User: What surface does this minibinder cover on its target, a BclA C-terminal domain-containing protein from Bacillus?

Target: MTGSTGATGPTGVTGTSITATYAFANNTSGTAISVLLGGTNVPLPNNQNIGPGITVSGGNTVFTVANAGNYYIAYTINITASLLVSSRITINGAQLAGTVNAPALATTSFSATIITTLAAGDAISLQLFGLLAVATLSTTTPGAVLTIIRLS

Starting binder: SDREVTEAKLALLMQQLKDLGAAESDAAVQRSINAIRASFYDLIDFNESKGDEPQLLMFRVMLELFEAYTSSPEAIEEYRKELRKFKREAQ

Predicted structure:
Amino acid sequence: MTGSTGATGPTGVTGTSITATYAFANNTSGTAISVLLGGTNVPLPNNQNIGPGITVSGGNTVFTVANAGNYYIAYTINITASLLVSSRITINGAQLAGTVNAPALATTSFSATIITTLAAGDAISLQLFGLLAVATLSTTTPGAVLTIIRLS
Amino acid sequence: SDREVTEAKLALLMQQLKDLGAAESDAAVQRSINAIRASFYDLIDFNESKGDEPQLLMFRVMLELFEAYTSSPEAIEEYRKELRKFKREAQ
């Protein structure tokens, strides 16, 4: 026998999106990258727009998430000169499956998109790797772009 | 075309690097190193003849890296491990 009380009228609330945790960064500087044995992280020093919950370190190469969750991660790399290079996302230095572009002898573009579950403190990097590789990022298009959005 | 020639030379170089990783004797390792070095000199000569200074610089840097990676028996074996690892990771 408990009657419900009338609900409090809605307050004018701006909805808070879980996607307030995000990072965008790119490289428009045309960095030449000598790819070291084991891979070289791509610096993303330009046009950064980074919300709460993601921090940058390692000379603009490491993006660390504060919270566990499901994250959208996308990258593009545009290269004016490259030899025997591949690209990937790494999590804590280890390859993230599904983000690898195999080497292309003539191609000038790599991209991948994934939704993956991360733990608090996971470190995300965009990496070039290869057998014996050198790459020069484009300046007539953004040479590298990384987008990270927390979905849940 | 010059692009097609470059692509063919790079495809050969990539195969030669894979062969170095897979070599099963000291003699095969050395033959692979010699073949790769010859391919670098061929790429350098090709780019010098056409005056492509940015590509020439890239091949010279790549050759310097290769010489460093093959500078000792220990370096060669570390590089060969990475060559085999790359085949798995780049797929």
């Amino acid at each position: 026998m408990t009657g419900s009380t009338g609900a409090t009228g809605p307050t004018g609330v701006t909805g808070t999106s879980i996607t307030a945790t995000y990072a965008f960064a790119n490289n428009t500087s045309g960095t030449a990258i000598s790819v070291l044995l084991g891979g070289t992280n791509v610096p993303l020093p330009n046009n950064q727009n980074i919300g709460p919950g993601i921090t940058v370190s390692g000379g603009n190469t490491v993006f660390t998430v504060a919270n566990a969750g499901n994250y959208y991660i996308a990258y593009t790399i545009n290269i004016t000169a490259s030899l025997l290079v591949s690209s990937r996302i790494t999590i804590n230095g280890a390859q993230l499956a599904g983000t690898v572009n195999a080497p292309a002898l003539a191609t000038t573009s790599f991209s991948a998109t994934i939704i993956t579950t991360l733990a608090a403190g996971d470190a995300i990097s965009l990496q070039l790797f290869g057998l014996l590789a050198v790459a020069t990022l484009s300046t007539t298009t953004p040479g590298a772009v990384l987008t990270i959005i927390r979905l849940s | 075309s010059d692009r097609e020639v470059t692509e063919a030379k790079l495809a050969l170089l990539m195969q030669q690097l894979k062969d170095l990783g897979a070599a099963e004797s000291d003699a095969a390792v050395q033959r692979s190193i010699n073949a790769i070095r010859a391919s670098f000199y061929d790429l350098i000569d090709f780019n010098e003849s056409k005056g492509d200074e940015p590509q020439l610089l890239m091949f010279r840097v790549m050759l310097e890296l290769f010489e460093a990676y093959t500078s000792s028996p220990e370096a060669i074996e570390e590089y060969r491990k990475e060559l085999r690892k790359f085949k798995r990771e780049a797929q």

Model: It covers a largely hydrophobic patch of strands and loops, including target Leu37, Leu83, Leu84, Leu105, Phe129, Leu131 and Leu132. All structures and outcomes here are computed predictions, untested by experiment. Each trial is compared with the reference, the best design so far.

User: What does tyrosine in place of Phe86 do on binder helix 4?

Model: Predicted binding is essentially unchanged. The ring, now bearing a hydroxyl, still lies against target Phe129, Gly130 and Leu131 but leaves Pro103, and binder Ala90 loses target Phe129. The starting design remains the reference.

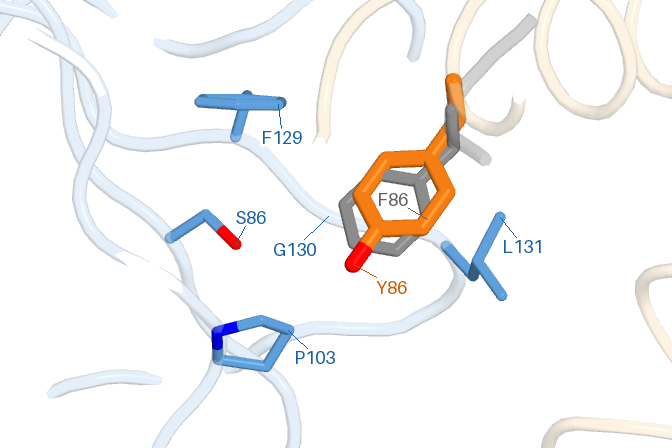
Tyrosine (orange) in place of Phe86 (gray), with target Pro103, Phe129 and Leu131 in blue. The close-ups each come from a single predicted structure, whose polar contacts are dashed; a bond that most other predictions lack is treated as absent in the text.

User: And tyrosine in place of Met62, on helix 3?

Model: This mutation is predicted to impair binding. Methionine nestles among target Leu83, Leu84 and Leu132, whereas the tyrosine variant cannot be placed reliably. A rigid, polar-tipped ring probably fits poorly between these leucines, and Met62 stays.

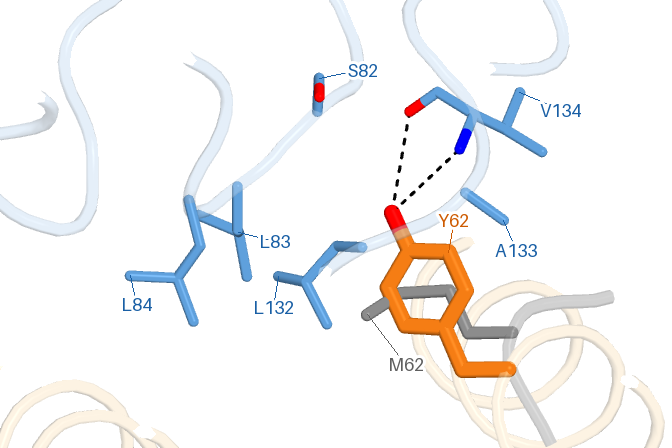
Tyrosine in place of Met62, with target Leu83, Leu84 and Leu132.

User: What about valine in place of Glu7, on helix 1?

Model: Predicted binding is about the same. Glutamate only grazes target Leu105, while nonpolar valine rests against it, apparently to little benefit. The reference stands.

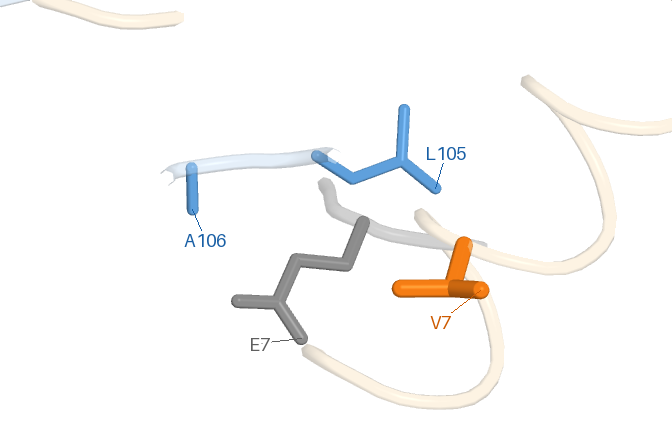
Valine in place of Glu7, with target Leu105 and Ala106.

User: How about alanine in place of Phe59 with tyrosine in place of Phe86?

Model: The calculation neither favors nor disfavors the pair, so it is not kept. Alanine, on helix 3, gives up the ring's contact with target Leu83. Tyrosine preserves the packing at its position and hydrogen-bonds to target Ser86.

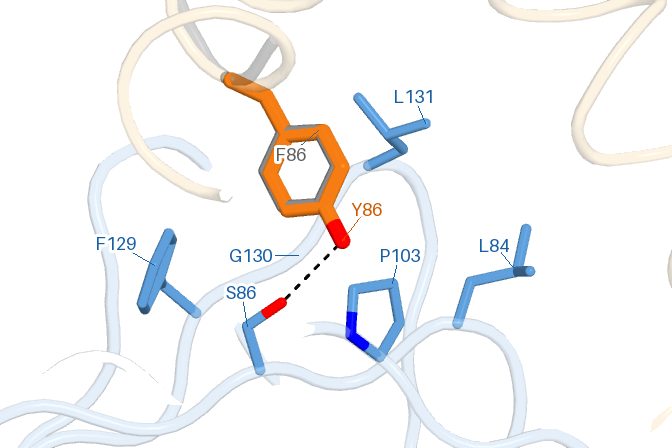
Tyrosine in place of Phe86, with target Ser86, Pro103, Phe129 and Leu131.

User: What comes of isoleucine in place of Phe40 and asparagine in place of Ala90?

Model: Predicted binding is stronger, making this the reference. On helix 2, isoleucine only brushes target Leu132, where phenylalanine packs. On helix 4, asparagine keeps alanine's contact with target Phe129, while binder Glu89 loses a backbone hydrogen bond to target Gln95. These contacts do not explain the gain, and neither mutation can be credited alone.

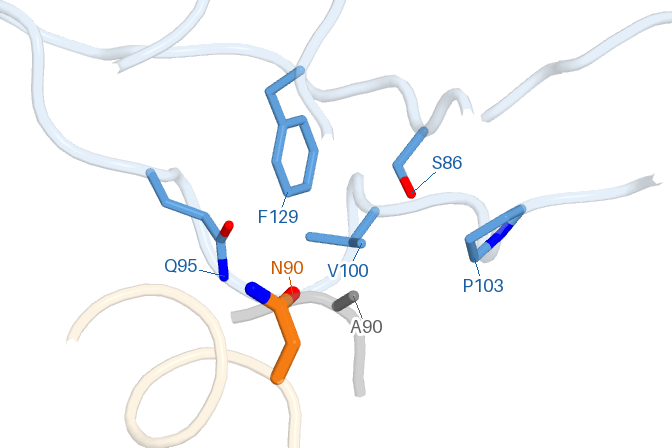
Asparagine in place of Ala90, with target Gln95 and Phe129.

User: And leucine in place of Met62?

Model: Predicted binding holds level, so methionine stays. Leucine keeps target Leu83 and Leu132 and trades Leu84 for Ala133. Set beside the tyrosine result, this suggests a site suited to medium-sized aliphatic side chains.

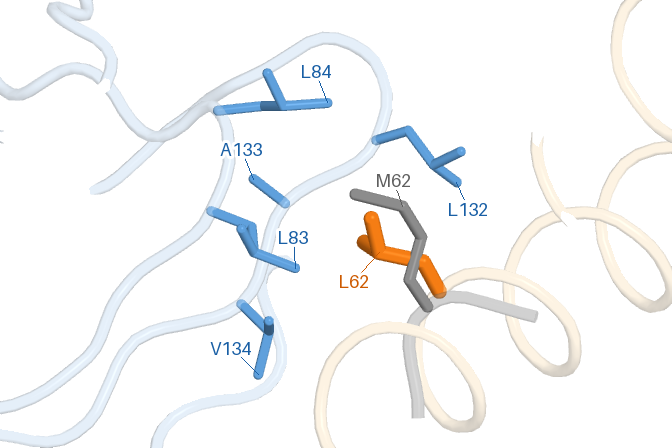
Leucine in place of Met62, with target Leu83, Leu84, Leu132 and Ala133.

User: What about glutamate in place of Tyr69 and lysine in place of Glu82?

Model: That variant is expected to be a weaker binder and is dropped. Tyr69, on helix 3, lies against target Leu37 and Leu132 and hydrogen-bonds to the backbone of target Val35; glutamate scarcely reaches Leu37. Lysine, on helix 4, maintains its position's contact with target Leu37. Losing the ring is the likelier cause, though the trial does not isolate it.

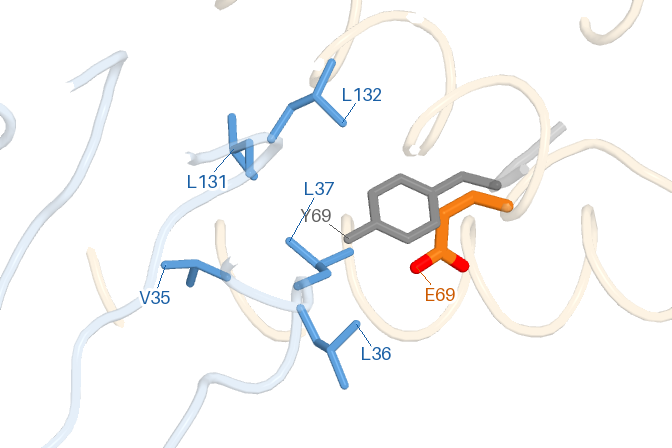
Glutamate in place of Tyr69, with target Val35, Leu37 and Leu132.

User: How do valine in place of Met58 and alanine in place of Phe86 fare?

Model: They leave predicted binding about the same, and neither is kept. Valine, on helix 3, holds target Ala81, Leu83 and Val134 but loses Ser82; alanine holds target Leu131 but loses Phe129. Binder Met14 and Leu17 leave target Leu131, Leu17 gains target Leu132, and binder Glu89 loses its salt bridge to target Arg88. Smaller nonpolar residues seem tolerable at both mutated positions.

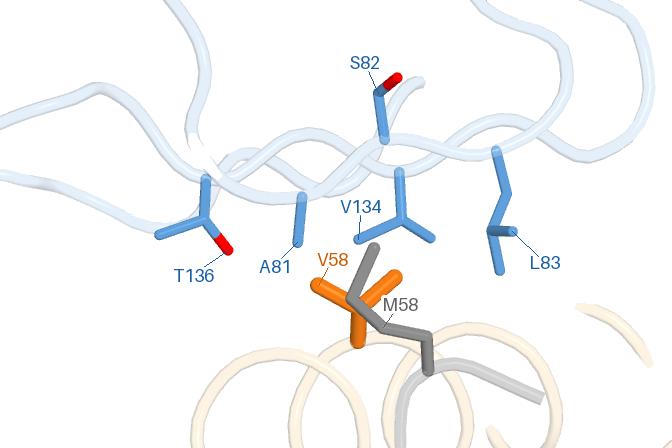
Valine in place of Met58, with target Ala81, Ser82, Leu83 and Val134.

User: And glutamate in place of Tyr79 with valine in place of Phe86?

Model: Predicted binding is far weaker, so the reference stands. Tyr79, on helix 4, packs against target Leu37 and Leu131 and hydrogen-bonds to the latter's backbone, while Phe86 meets target Phe129 and Leu131. The variant has no dependable binding arrangement. Since alanine at binder position 86 is tolerated in the previous trial, a charge at 79 among leucines is the main suspect, although valine may contribute.

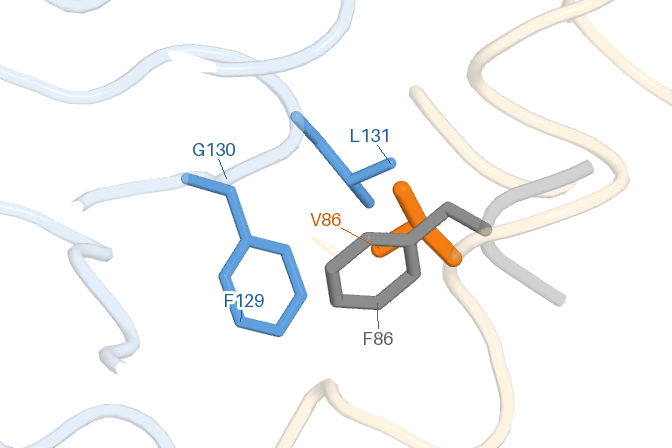
Valine in place of Phe86, overlaid on the reference's pose, with target Phe129, Gly130 and Leu131.

User: What about leucine in place of Arg3, histidine in place of Glu7 and valine in place of Glu89?

Model: Predicted binding hardly shifts, and none carries forward. On helix 1, leucine loses arginine's faint contact with target Ala106, and histidine meets target Leu105 as glutamate does in this reference. Valine, on helix 4, grazes target Gln95 and forfeits the salt bridge to target Arg88, which therefore looks dispensable. Binder Leu17 and Met58 gain target Leu132 and Ala135, respectively, while binder Met14 loses target Leu131.

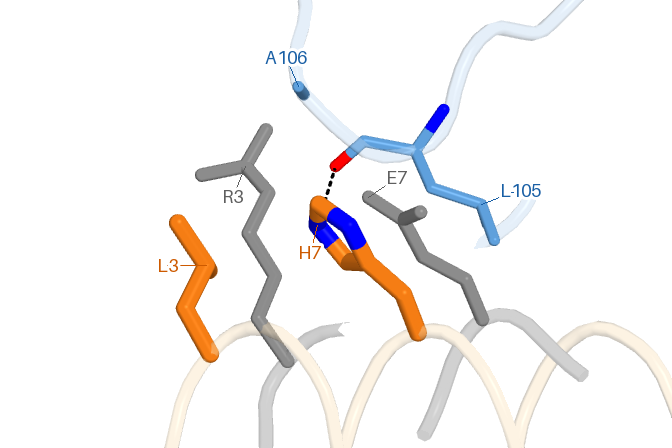
Histidine in place of Glu7 and leucine in place of Arg3, with target Leu105 and Ala106.

User: What does alanine in place of Phe59 do alone?

Model: It is predicted to improve binding and joins the reference. Alanine only skims target Leu83, where the ring packs, but binder Leu43 now reaches that leucine. Binder Thr6 gains target Leu105, and binder Gln55 hydrogen-bonds to the backbone of target Ser82. Less bulk may let neighbors settle closer. The earlier neutral pairing with Tyr86 suggests this depends on the surrounding sequence.

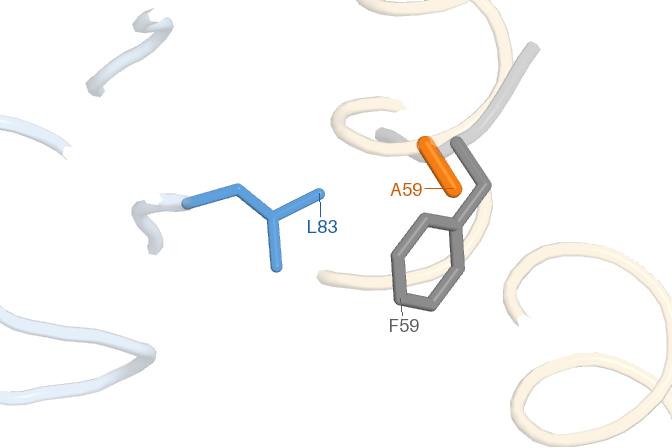
Alanine in place of Phe59, with target Leu83.

User: And leucine in place of Val61, on helix 3?

Model: The calculation favors it, so it is kept. Valine sits against target Val134, whereas the longer leucine lightly touches target Ala32, Ser34 and Val134. Such faint contacts leave the gain unexplained.

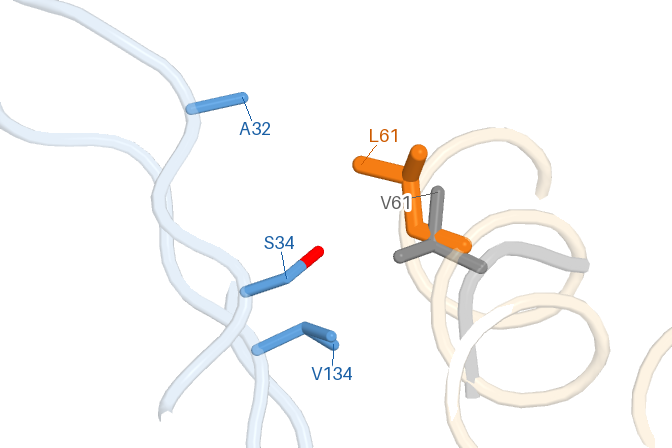
Leucine in place of Val61, with target Ala32, Ser34 and Val134.

User: How about valine in place of Leu43, on helix 2?

Model: Predicted binding is effectively unchanged. Leucine's packing against target Leu83 fades to a light touch with the shorter valine, seemingly at little cost. Leu43 stays.

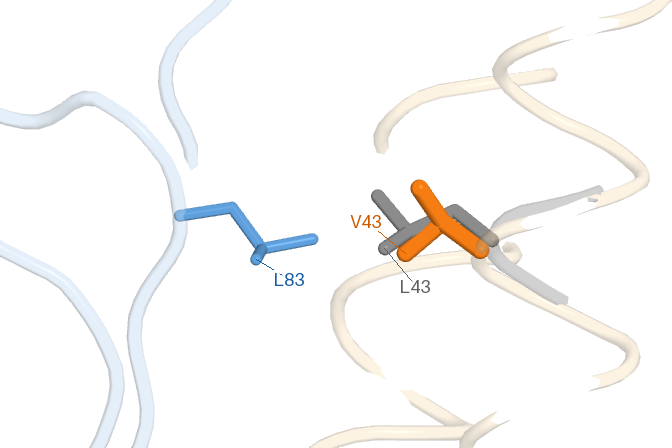
Valine in place of Leu43, with target Leu83.

User: What comes of phenylalanine in place of Asn47, tyrosine in place of Phe86 and valine in place of Lys87?

Model: This variant is expected to be a stronger binder and becomes the reference. On helix 2, phenylalanine covers target Leu83, whereas asparagine has no lasting contact. Tyrosine retains target Phe129, Gly130 and Leu131, and neither residue at binder position 87 engages the target steadily. Binder Met14 and Leu17 gain target Leu131, while binder Leu43 and Gln55 lose target Leu83 and Ala81, respectively. The new ring's hydrophobic contact plausibly helps, but its share is not isolated.

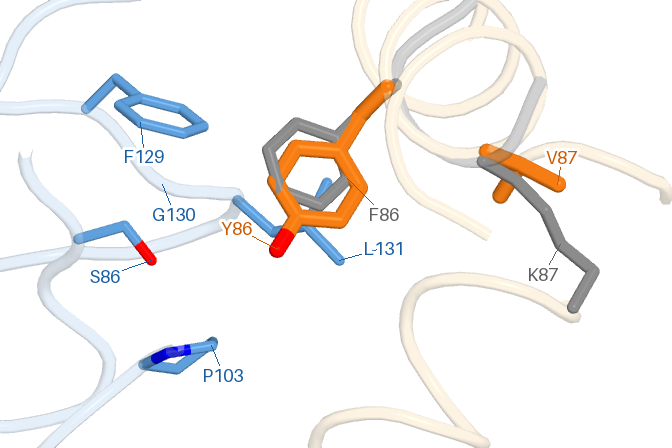
Tyrosine in place of Phe86 and valine in place of Lys87, with target Phe129, Gly130 and Leu131.

User: And tyrosine in place of Glu7, isoleucine in place of Leu13 and alanine in place of Ile40?

Model: Predicted binding is reduced, so none is kept. On helix 1, tyrosine packs more fully than glutamate against target Leu105, but isoleucine swaps leucine's packing on target Leu84 for glancing contacts with Leu84 and Leu132. Alanine loses a light touch on target Leu132. Binder Arg3 replaces Gln55 against target Ala106, and binder Met62 loses target Leu84. Looser packing around that leucine may outweigh the gains.

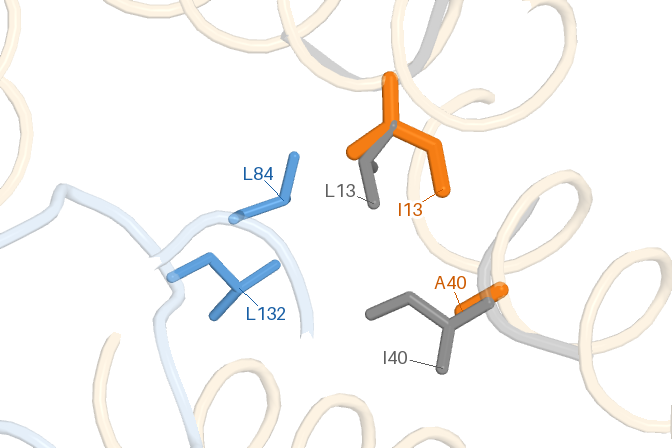
Isoleucine in place of Leu13 and alanine in place of Ile40, with target Leu84 and Leu132.

User: Which design is best overall?

Model: The one carrying Ile40, Phe47, Ala59, Leu61, Tyr86, Val87 and Asn90. Its predicted binding is far stronger than the starting design's, and its interface is modelled with confidence.

Final binder: SDREVTEAKLALLMQQLKDLGAAESDAAVQRSINAIRASIYDLIDFFESKGDEPQLLMARLMLELFEAYTSSPEAIEEYRKELRKYVRENQ

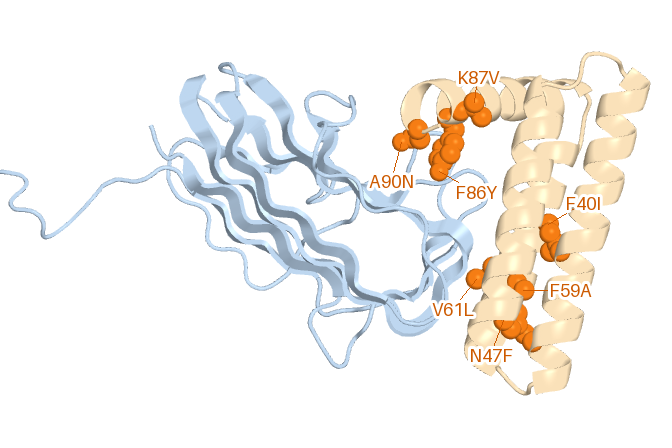
The whole final complex, with the target pale blue, the binder pale orange and side chains that differ from the start as orange spheres.

User: What does this target want from a binder?

Model: The predictions favor nonpolar cover for its leucines, supported by hydrogen bonds to its backbone. Aliphatic binder residues Leu10, Leu13, Met58 and Met62, with aromatic Phe47, cover target Leu83 and Leu84. Binder Met14, Leu17, Leu65, Phe66 and Leu83 surround target Leu131 and Leu132. Tyrosine suits binder positions 69 and 79, apparently by combining packing against target Leu37 with backbone hydrogen bonds. A small residue can help at binder position 59, while 86 accepts either phenylalanine or tyrosine.

The predictions argue against tyrosine at binder position 62 and, less certainly because the mutations come in combinations, against glutamate at 69 or 79 and looser packing at 13 and 40.